Substitutions in a helical minibinder against a Bacillaceae DUF3870 domain-containing protein

The site on this DUF3870 domain-containing protein from Bacillaceae posed a mixed chemical problem. Its strands presented aromatic and aliphatic side chains beside a glutamate, while the surrounding loops combined greasy residues with serines, threonines and a lysine. A binder had to cover the nonpolar surface without leaving polar groups stripped of both water and partners.

Target sequence: MFDQDSIYIVGEAKSPSNNPITEQYKVFFIGFVVDRLSGKIIDAEATSILSITSSFIRHLFVGKNIRETDQIVKAIEEKYYGSSQKAVIVAFRHASQKFNQLHNV

Starting minibinder, 91 residues: SFSEREIERNIRHFADVLLRFLGKEGDEEKRELLIRNLRRLLREGDEQFERVRRELEKEFSPEDVEFLMGAIGFFVEEVRYEDERRRRAAQ

Co-folded model of the target and the binder:
């Protein structure tokens, strides 16, 4: 059960496709459960192909603050060497921007 | 390369992820619909994307369908990319 103060924010990254049939359909998502007031990331799940990748991505984010983008991006760059690294960064930045738009502090 | 058993496990995992994103975890009918269509795309090819959209539109809202199609497109291409890369590396 999530805390009453938690909010759910989805970040997305659209990726170009060389396949004309799928050109419009290639989107990577990460869902974040975040403490509304503090910005602490309580949970995270990506639309990854492997369960172990989803678990590792969760590990990268949980406990960190969604406002601290440079620190989190650096951690992704240093620790996540999957083909979707750029997509993870873009989706995270998108979610962080959404959080900041809800809070002008 | 992925074995058939790995592909099936990945399909089932991904269907569960999609339902969690939508707040529909535990809906076995929607889960089986997703699994069936993911399997169809991986086995029969990208021509099936419009059929998949039409099937999902029967059970999901328009907003949910847009999310699903985007995530499924990413999944299918990543599975194929990794499978092909592994096969070429083994030759």
């Amino acid at each position: 059960m999530f805390d009453q103060d938690s909010i759910y924010i989805v970040g997305e990254a659209k990726s170009p496709s060389n396949n004309p049939i799928t050109e419009q359909y290639k989107v990577f998502f990460i869902g974040f459960v975040v403490d509304r007031l503090s910005g602490k990331i309580i949970d995270a799940e990506a639309t990854s192909i492997l369960s172990i990748t989803s678990s590792f991505i969760r590990h990268l984010f949980v406990g960190k603050n969604i406002r601290e983008t440079d620190q989190i991006v650096k951690a992704i760059e240093e620790k996540y060497y999957g083909s979707s690294q750029k997509a993870v960064i873009v989706a995270f930045r998108h979610a962080s921007q959404k959080f900041n738009q809800l809070h002008n502090v | 390369s992925f074995s058939e058993r790995e592909i099936e496990r990945n399909i089932r995992h991904f269907a569960d992820v999609l339902l969690r994103f939508l707040g529909k975890e535990g809906d076995e009918e929607k889960r089986e619909l997703l699994i069936r269509n993911l399997r169809r795309l991986l086995r029969e090819g990208d021509e099936q994307f419009e059929r998949v959209r039409r099937e999902l539109e029967k059970e999901f809202s328009p907003e949910d369908v847009e999310f699903l199609m985007g995530a499924i497109g990413f999944f299918v291409e990543e599975v194929r990319y990794e499978d092909e890369r592994r096969r070429r590396a083994a030759q």

All structures and binding effects here were computed rather than measured, and may be mistaken. Every substitution was in the binder, and each mutant was built on and compared with the running best, initially the starting design.

1. The first mutant had tryptophan in place of Phe21, a helix 1 residue that lay against target Phe29, Ile30, Gly31, Glu45, Ala46 and Thr47. The predicted direction for binding was downward. No reliable pose emerged, so one can only infer that the larger indole fitted poorly against these strands.

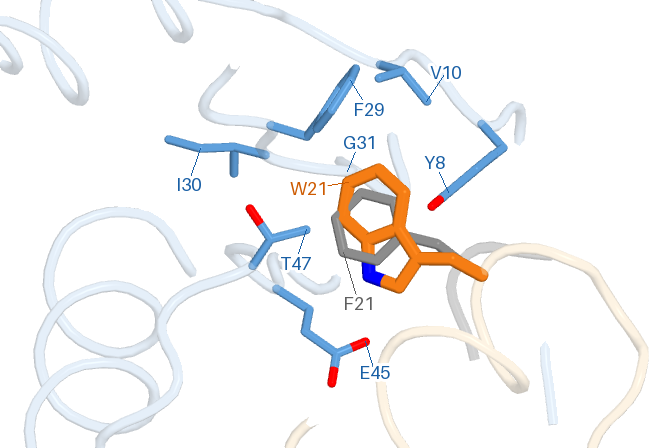
Tryptophan (orange) in place of binder Phe21 (gray), with target residues including Phe29, Gly31 and Thr47 in blue. These views use one predicted model apiece and draw its polar contacts as dashes; the discussion ignores those that don't recur across predictions.

2. Isoleucine in place of Phe21, on that same strand patch, came with tyrosine in place of Glu78, which touched target Ile49 and hydrogen-bonded to target Ser83 from helix 4. With both swapped in, the design ended up a much weaker predicted binder. It could not be placed with confidence. Losing the flat ring may have hurt, but either substitution could have been responsible.

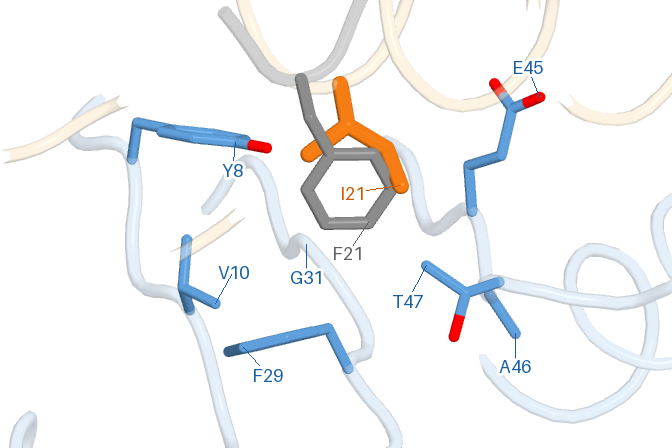
Isoleucine in place of binder Phe21, near target Phe29, Gly31, Glu45 and Thr47.

3. Arginine went in place of Ala71, whose methyl group on helix 4 sat against target Phe29 and Thr47. What this produced was a steep decline in predicted binding. There was no dependable pose, but a long, charged side chain probably had neither room nor a partner there.

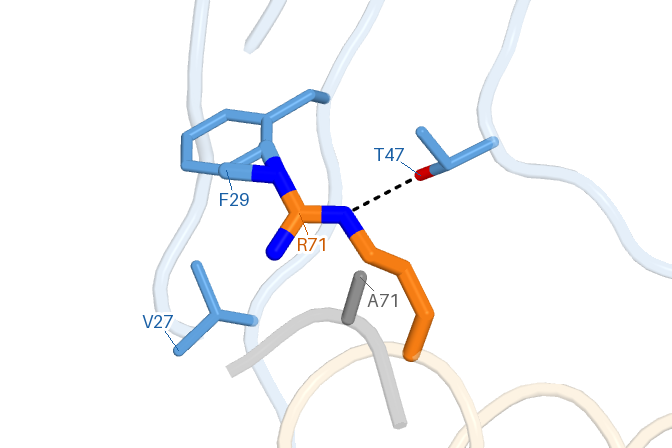
Arginine in place of binder Ala71, with target Val27, Phe29 and Thr47.

4. Tyrosine in place of Phe21 added a hydroxyl to the ring covering the target strands around Gly31. Affinity was expected to decrease. The binding mode was uncertain, though burying a hydroxyl in a space already suited to phenylalanine could account for the loss.

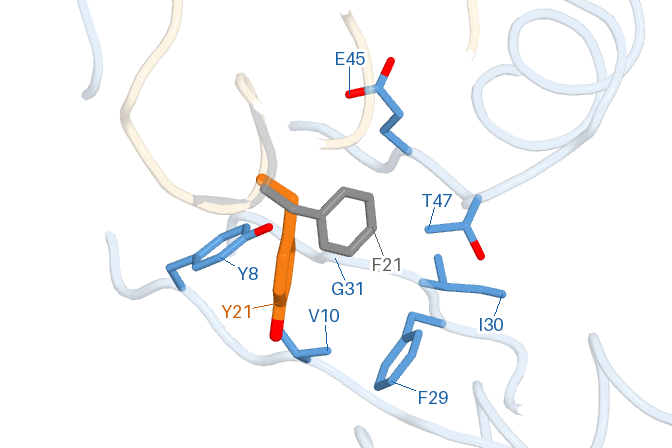
Tyrosine in place of binder Phe21, overlaid on the earlier design's pose beside target Val10, Phe29 and Gly31.

5. Aspartate in place of Glu50 shortened a helix 3 side chain that hydrogen-bonded to target Tyr25. Following this change, the modelled complex was about equally stable. Aspartate hardly reached that tyrosine, but binder Arg53 gained a hydrogen bond to it, which may have compensated. The starting design remained the running best.

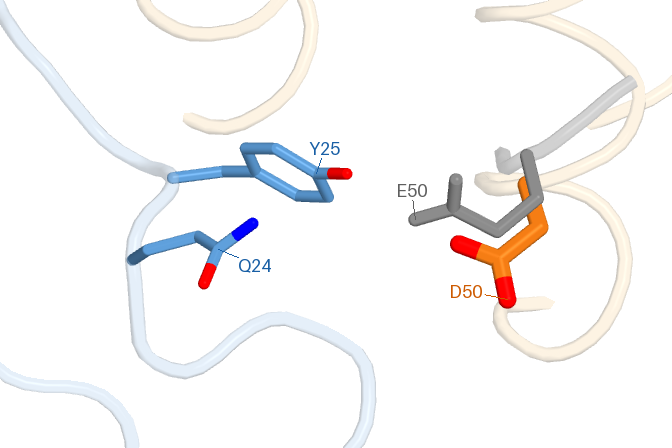
Aspartate in place of binder Glu50, beside target Gln24 and Tyr25.

6. Tryptophan went in place of Phe74, which rested on target Lys26, Val27 and Phe28 from helix 4. Predicted binding moved sharply upward, and this mutant became the running best. The indole kept those contacts and also reached target Ser84, while binder Glu77 settled against target Thr22. The larger ring probably filled space that phenylalanine had left open.

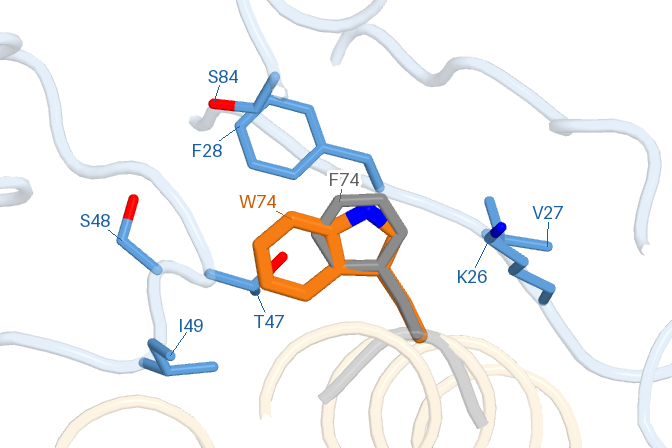
Tryptophan in place of binder Phe74, among target Lys26, Val27, Phe28 and Ser84.

7. This mutant combined arginine in place of His13 with methionine in place of Phe67. On helix 1, His13 had touched target Leu50 and Ser51 and hydrogen-bonded to the backbone of target Ser48. On helix 4, Phe67 had leaned on target Phe29. The binder ended up far weaker in the prediction. Arginine bonded to the backbones of target Ser48 and Ile49, and methionine still met target Phe29, although binder Val17 lost target Thr47. Giving up an aromatic pairing was a plausible cause, but it was not isolated.

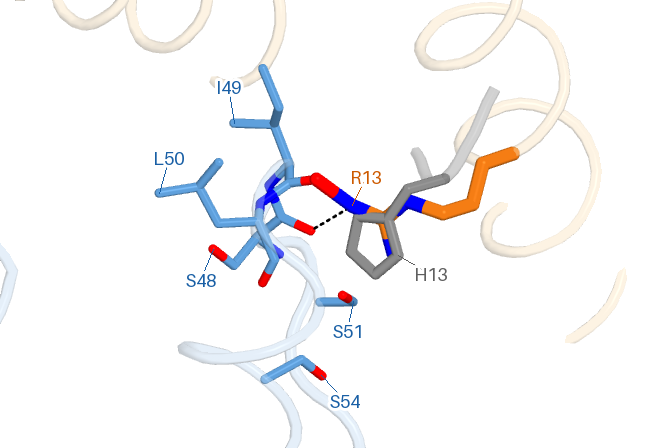
Arginine in place of binder His13, alongside target Ser48, Ile49, Leu50 and Ser51.

8. Glutamine in place of His13 and methionine in place of Glu78 altered the histidine's contacts with target Ser48, Leu50 and Ser51 and the glutamate's with target Ile49 and Ser83. Introducing them brought a large decline in computed binding. Glutamine only grazed target Ser51, and methionine kept just target Ile49. Both positions had lost their hydrogen bonds, and their shares of the damage could not be separated.

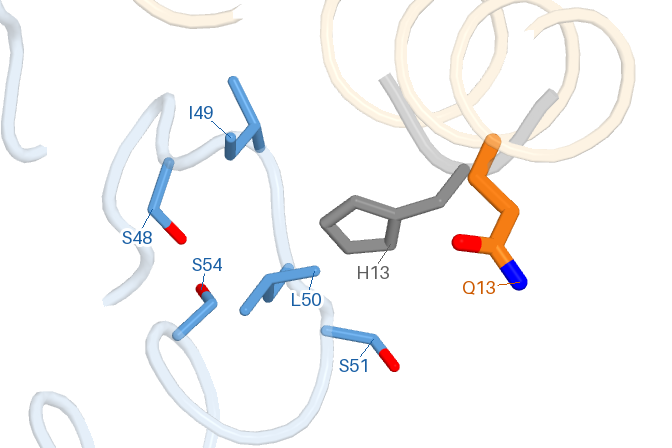
Glutamine in place of binder His13, with target Ser48, Leu50 and Ser51.

9. Methionine went in place of Asn10, a helix 1 residue that scarcely reached target Ile49 and Leu50. Affinity was predicted to increase, and Met10 joined Trp74 in the running best. Methionine nestled against both loop residues, and binder Glu82 gained a hydrogen bond to target Ser83. Covering the greasy side chains probably outweighed the contacts lost elsewhere.

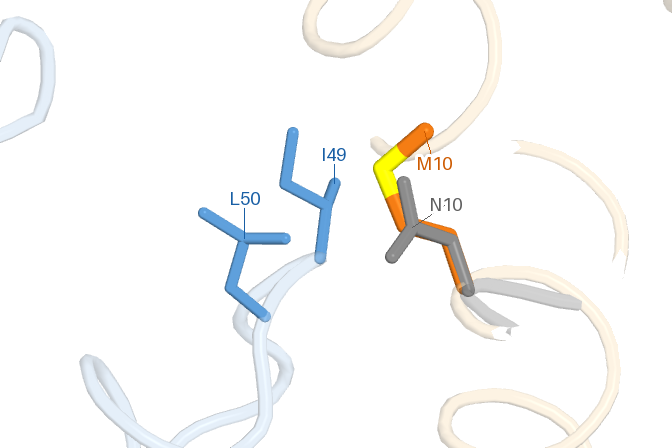
Methionine in place of binder Asn10, next to target Ile49 and Leu50.

10. Histidine in place of Phe67 changed the ring that rested on target Phe29. Afterward, the complex was predicted to be much less stable. Histidine made only glancing contact with target Glu12 and Phe29, suggesting that a smaller, more polar ring could not supply the hydrophobic packing of phenylalanine.

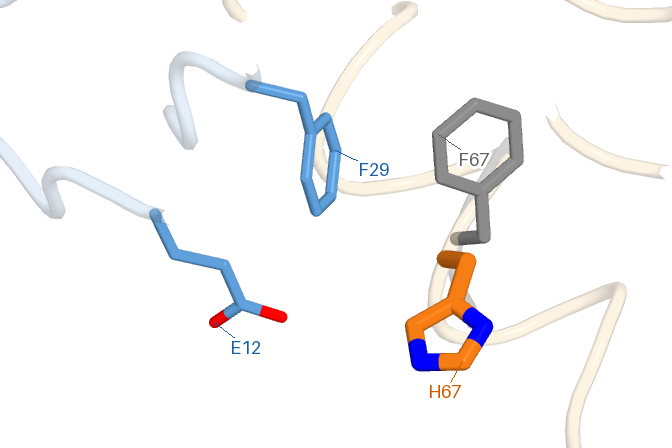
Histidine in place of binder Phe67, with target Glu12 and Phe29.

11. Phenylalanine in place of His13 was paired with tyrosine in place of Phe75. The histidine had contacted the target from Ser48 to Ser51, and Phe75, on helix 4, had touched target Ile49. Predicted binding showed no real movement, and neither substitution was kept. Phe13 lay against target Leu50 and Ser51 without the backbone hydrogen bond, while Tyr75 retained target Ile49. Both may have been tolerated, or their effects may have cancelled.

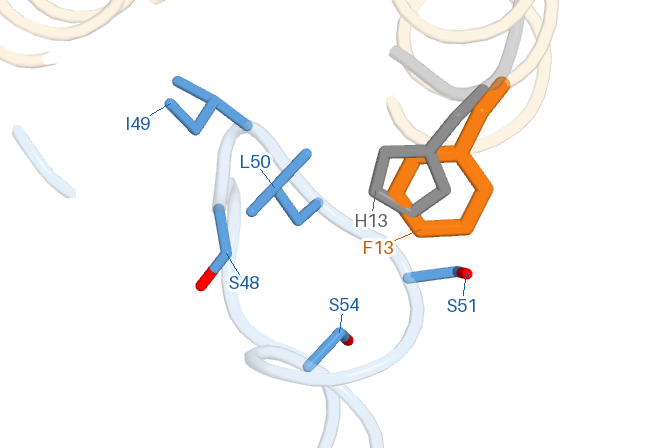
Phenylalanine in place of binder His13, near target Ser48, Leu50 and Ser51.

12. Serine went in place of Glu77, a helix 4 residue then resting against target Lys26. With it swapped in, the design was predicted to bind much like the running best, which stayed unchanged. Serine still touched the lysine and hydrogen-bonded to it, so a small neutral partner apparently sufficed.

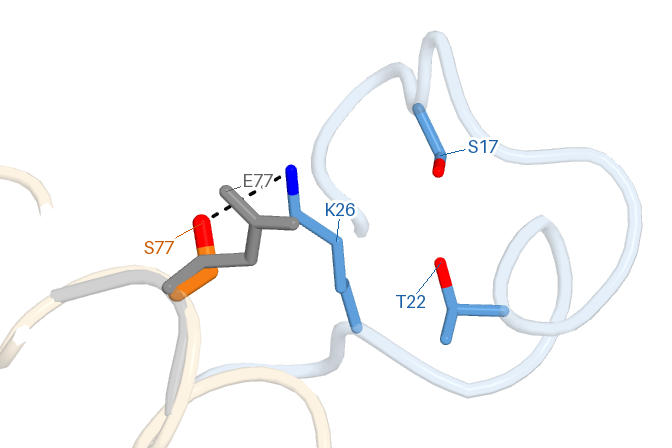
Serine in place of binder Glu77, with target Ser17, Thr22 and Lys26.

13. Isoleucine went in place of Asp46, which hydrogen-bonded to target Asn19 from helix 3. Introducing it gave no appreciable shift in computed binding, and aspartate stayed. Isoleucine lay against target Ile21 and Thr22 instead, probably an even trade of a polar contact for nonpolar packing.

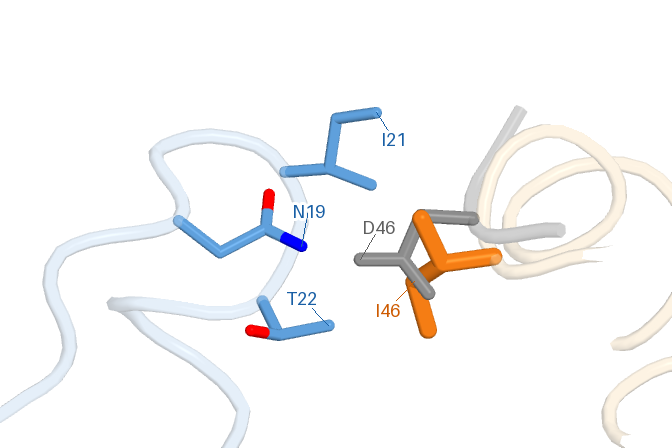
Isoleucine in place of binder Asp46, beside target Asn19, Ile21 and Thr22.

14. Arginine in place of His13 returned, now with tyrosine in place of Phe14. The histidine had run along target Ser48 to Ser51, and its helix 1 neighbour had touched target Thr47 and Ser48. Affinity was expected to increase, and both substitutions entered the running best. Arginine kept the backbone bond to target Ser48 and the contact with target Ser51, while tyrosine touched target Thr47. Elsewhere, helix 3 gained packing against target Ile21 and Tyr25, and binder Glu78 and Glu82 lost their bonds to target Ser83. The local contacts did not explain the gain, and neither substitution could be credited alone.

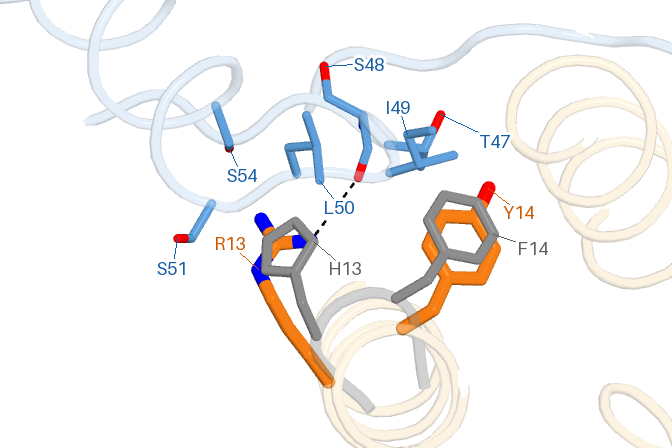
Arginine in place of binder His13 and tyrosine in place of Phe14, with target Thr47, Ser48 and Ser51.

15. Leucine went in place of Glu78, whose contact at this stage was target Ile49. Following the substitution, the modelled complex was far less stable. Leucine still touched that isoleucine, but binder Trp74 lost a hydrogen bond to the backbone of target Thr47, and binder Glu77 lost those to target Ser17 and Thr22. Helix 4 may have seated differently, since leucine's own contact offered no explanation.

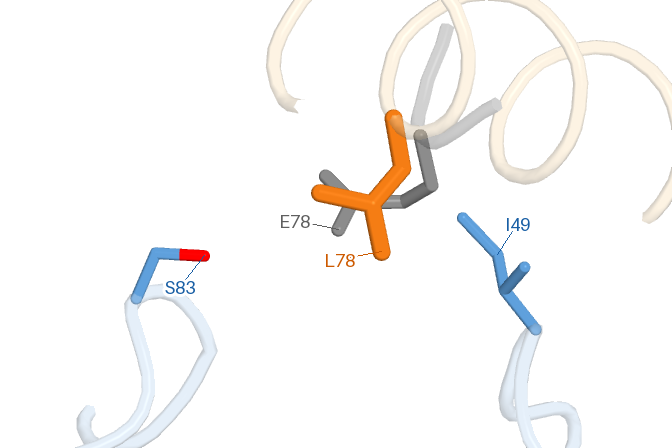
Leucine in place of binder Glu78, near target Ile49 and Ser83.

16. Tyrosine in place of Phe67 and isoleucine in place of Met69 changed helix 4 residues that lay on target Phe29 and Tyr25, respectively. The design ended up a far weaker predicted binder. Tyrosine kept target Phe29, isoleucine met target Gln24 instead, and binder Phe49 also lost target Tyr25. The added hydroxyl or the thinner cover over target Tyr25 could have been responsible.

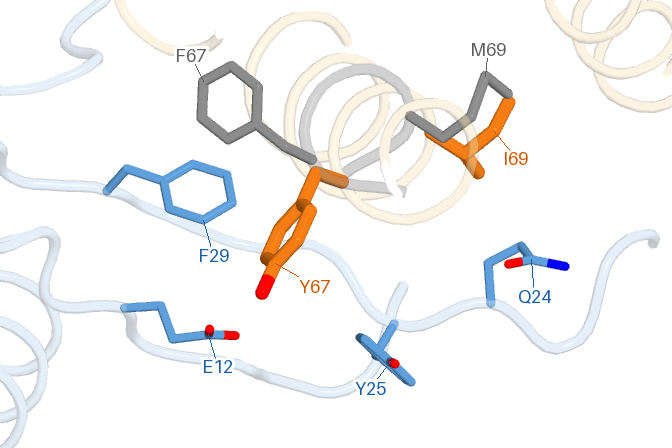
Tyrosine in place of binder Phe67 and isoleucine in place of Met69, with target Gln24, Tyr25 and Phe29.

17. Glutamine went in place of Glu77, which now formed a salt bridge with target Lys26 and hydrogen bonds with target Ser17 and Thr22. This brought essentially no shift in predicted binding, and glutamate was retained. Glutamine merely rested against the lysine. As with serine, the charge seemed dispensable, perhaps because water competed well for these polar groups.

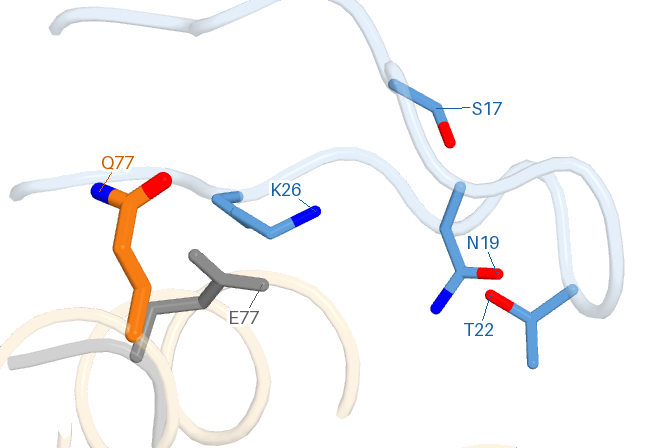
Glutamine in place of binder Glu77, among target Ser17, Thr22 and Lys26.

18. Tyrosine in place of Phe67, the partner of target Phe29, came with isoleucine in place of Trp74, which touched target Lys26, Val27, Phe28, Ser84 and Ala87 and bonded to the backbone of target Thr47. Affinity was expected to decrease greatly. No trustworthy pose was found. Isoleucine could offer neither the indole's breadth nor its hydrogen bond donor, though the tyrosine may also have contributed.

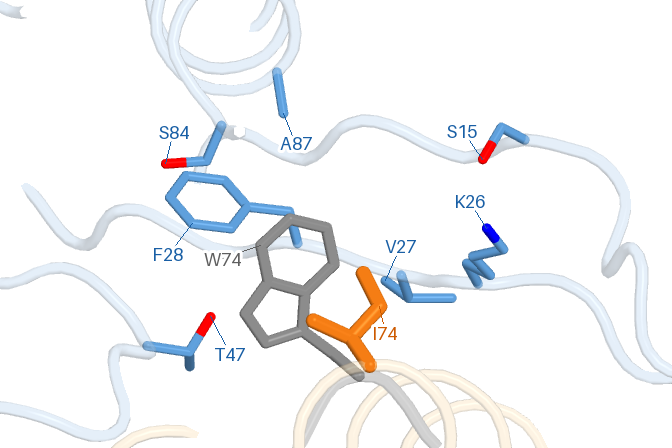
Isoleucine in place of binder Trp74, with target Lys26, Phe28, Thr47 and Ser84.

The best design overall was mutant 14, carrying Met10, Arg13, Tyr14 and Trp74. It was predicted to bind far better than the start, with a confidently modelled interface.

Final sequence: SFSEREIERMIRRYADVLLRFLGKEGDEEKRELLIRNLRRLLREGDEQFERVRRELEKEFSPEDVEFLMGAIGWFVEEVRYEDERRRRAAQ

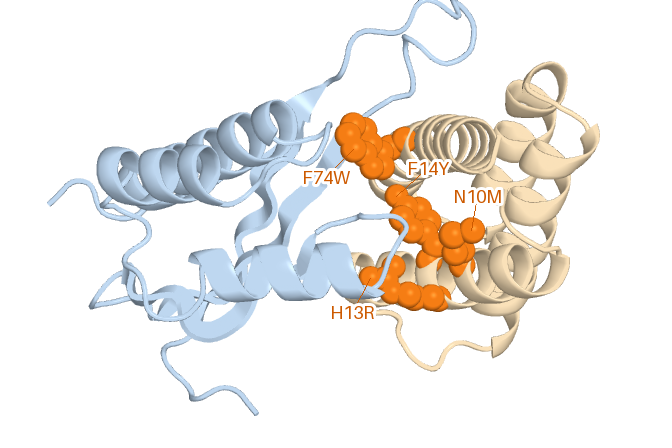
The final complex, with the target pale blue, the binder pale orange and the side chains that differ from the start as orange spheres.

Taken together, the predictions favored an aromatic core matched closely to the target's strands. That meant tryptophan at binder position 74, reaching from target Phe28 to Ser84, and phenylalanines at 21 and 67, both against target Phe29. They favored alanine over arginine at 71, next to binder Gly70, whose backbone bonded to target Val27. Along the target stretch from Thr47 to Ser51, they favored hydrophobic methionine at 10, arginine and tyrosine together at 13 and 14, and glutamate at 78. Binder positions 46, 50 and 77 accepted the alternatives tried with little effect.

The changes to avoid, by these predictions, were a larger or hydroxylated ring at 21, a bulky charge at 71, a small polar ring at 67 and leucine at 78. Every other mutant that replaced Phe21, Phe67 or Glu78 also fared much worse, although each carried a second substitution.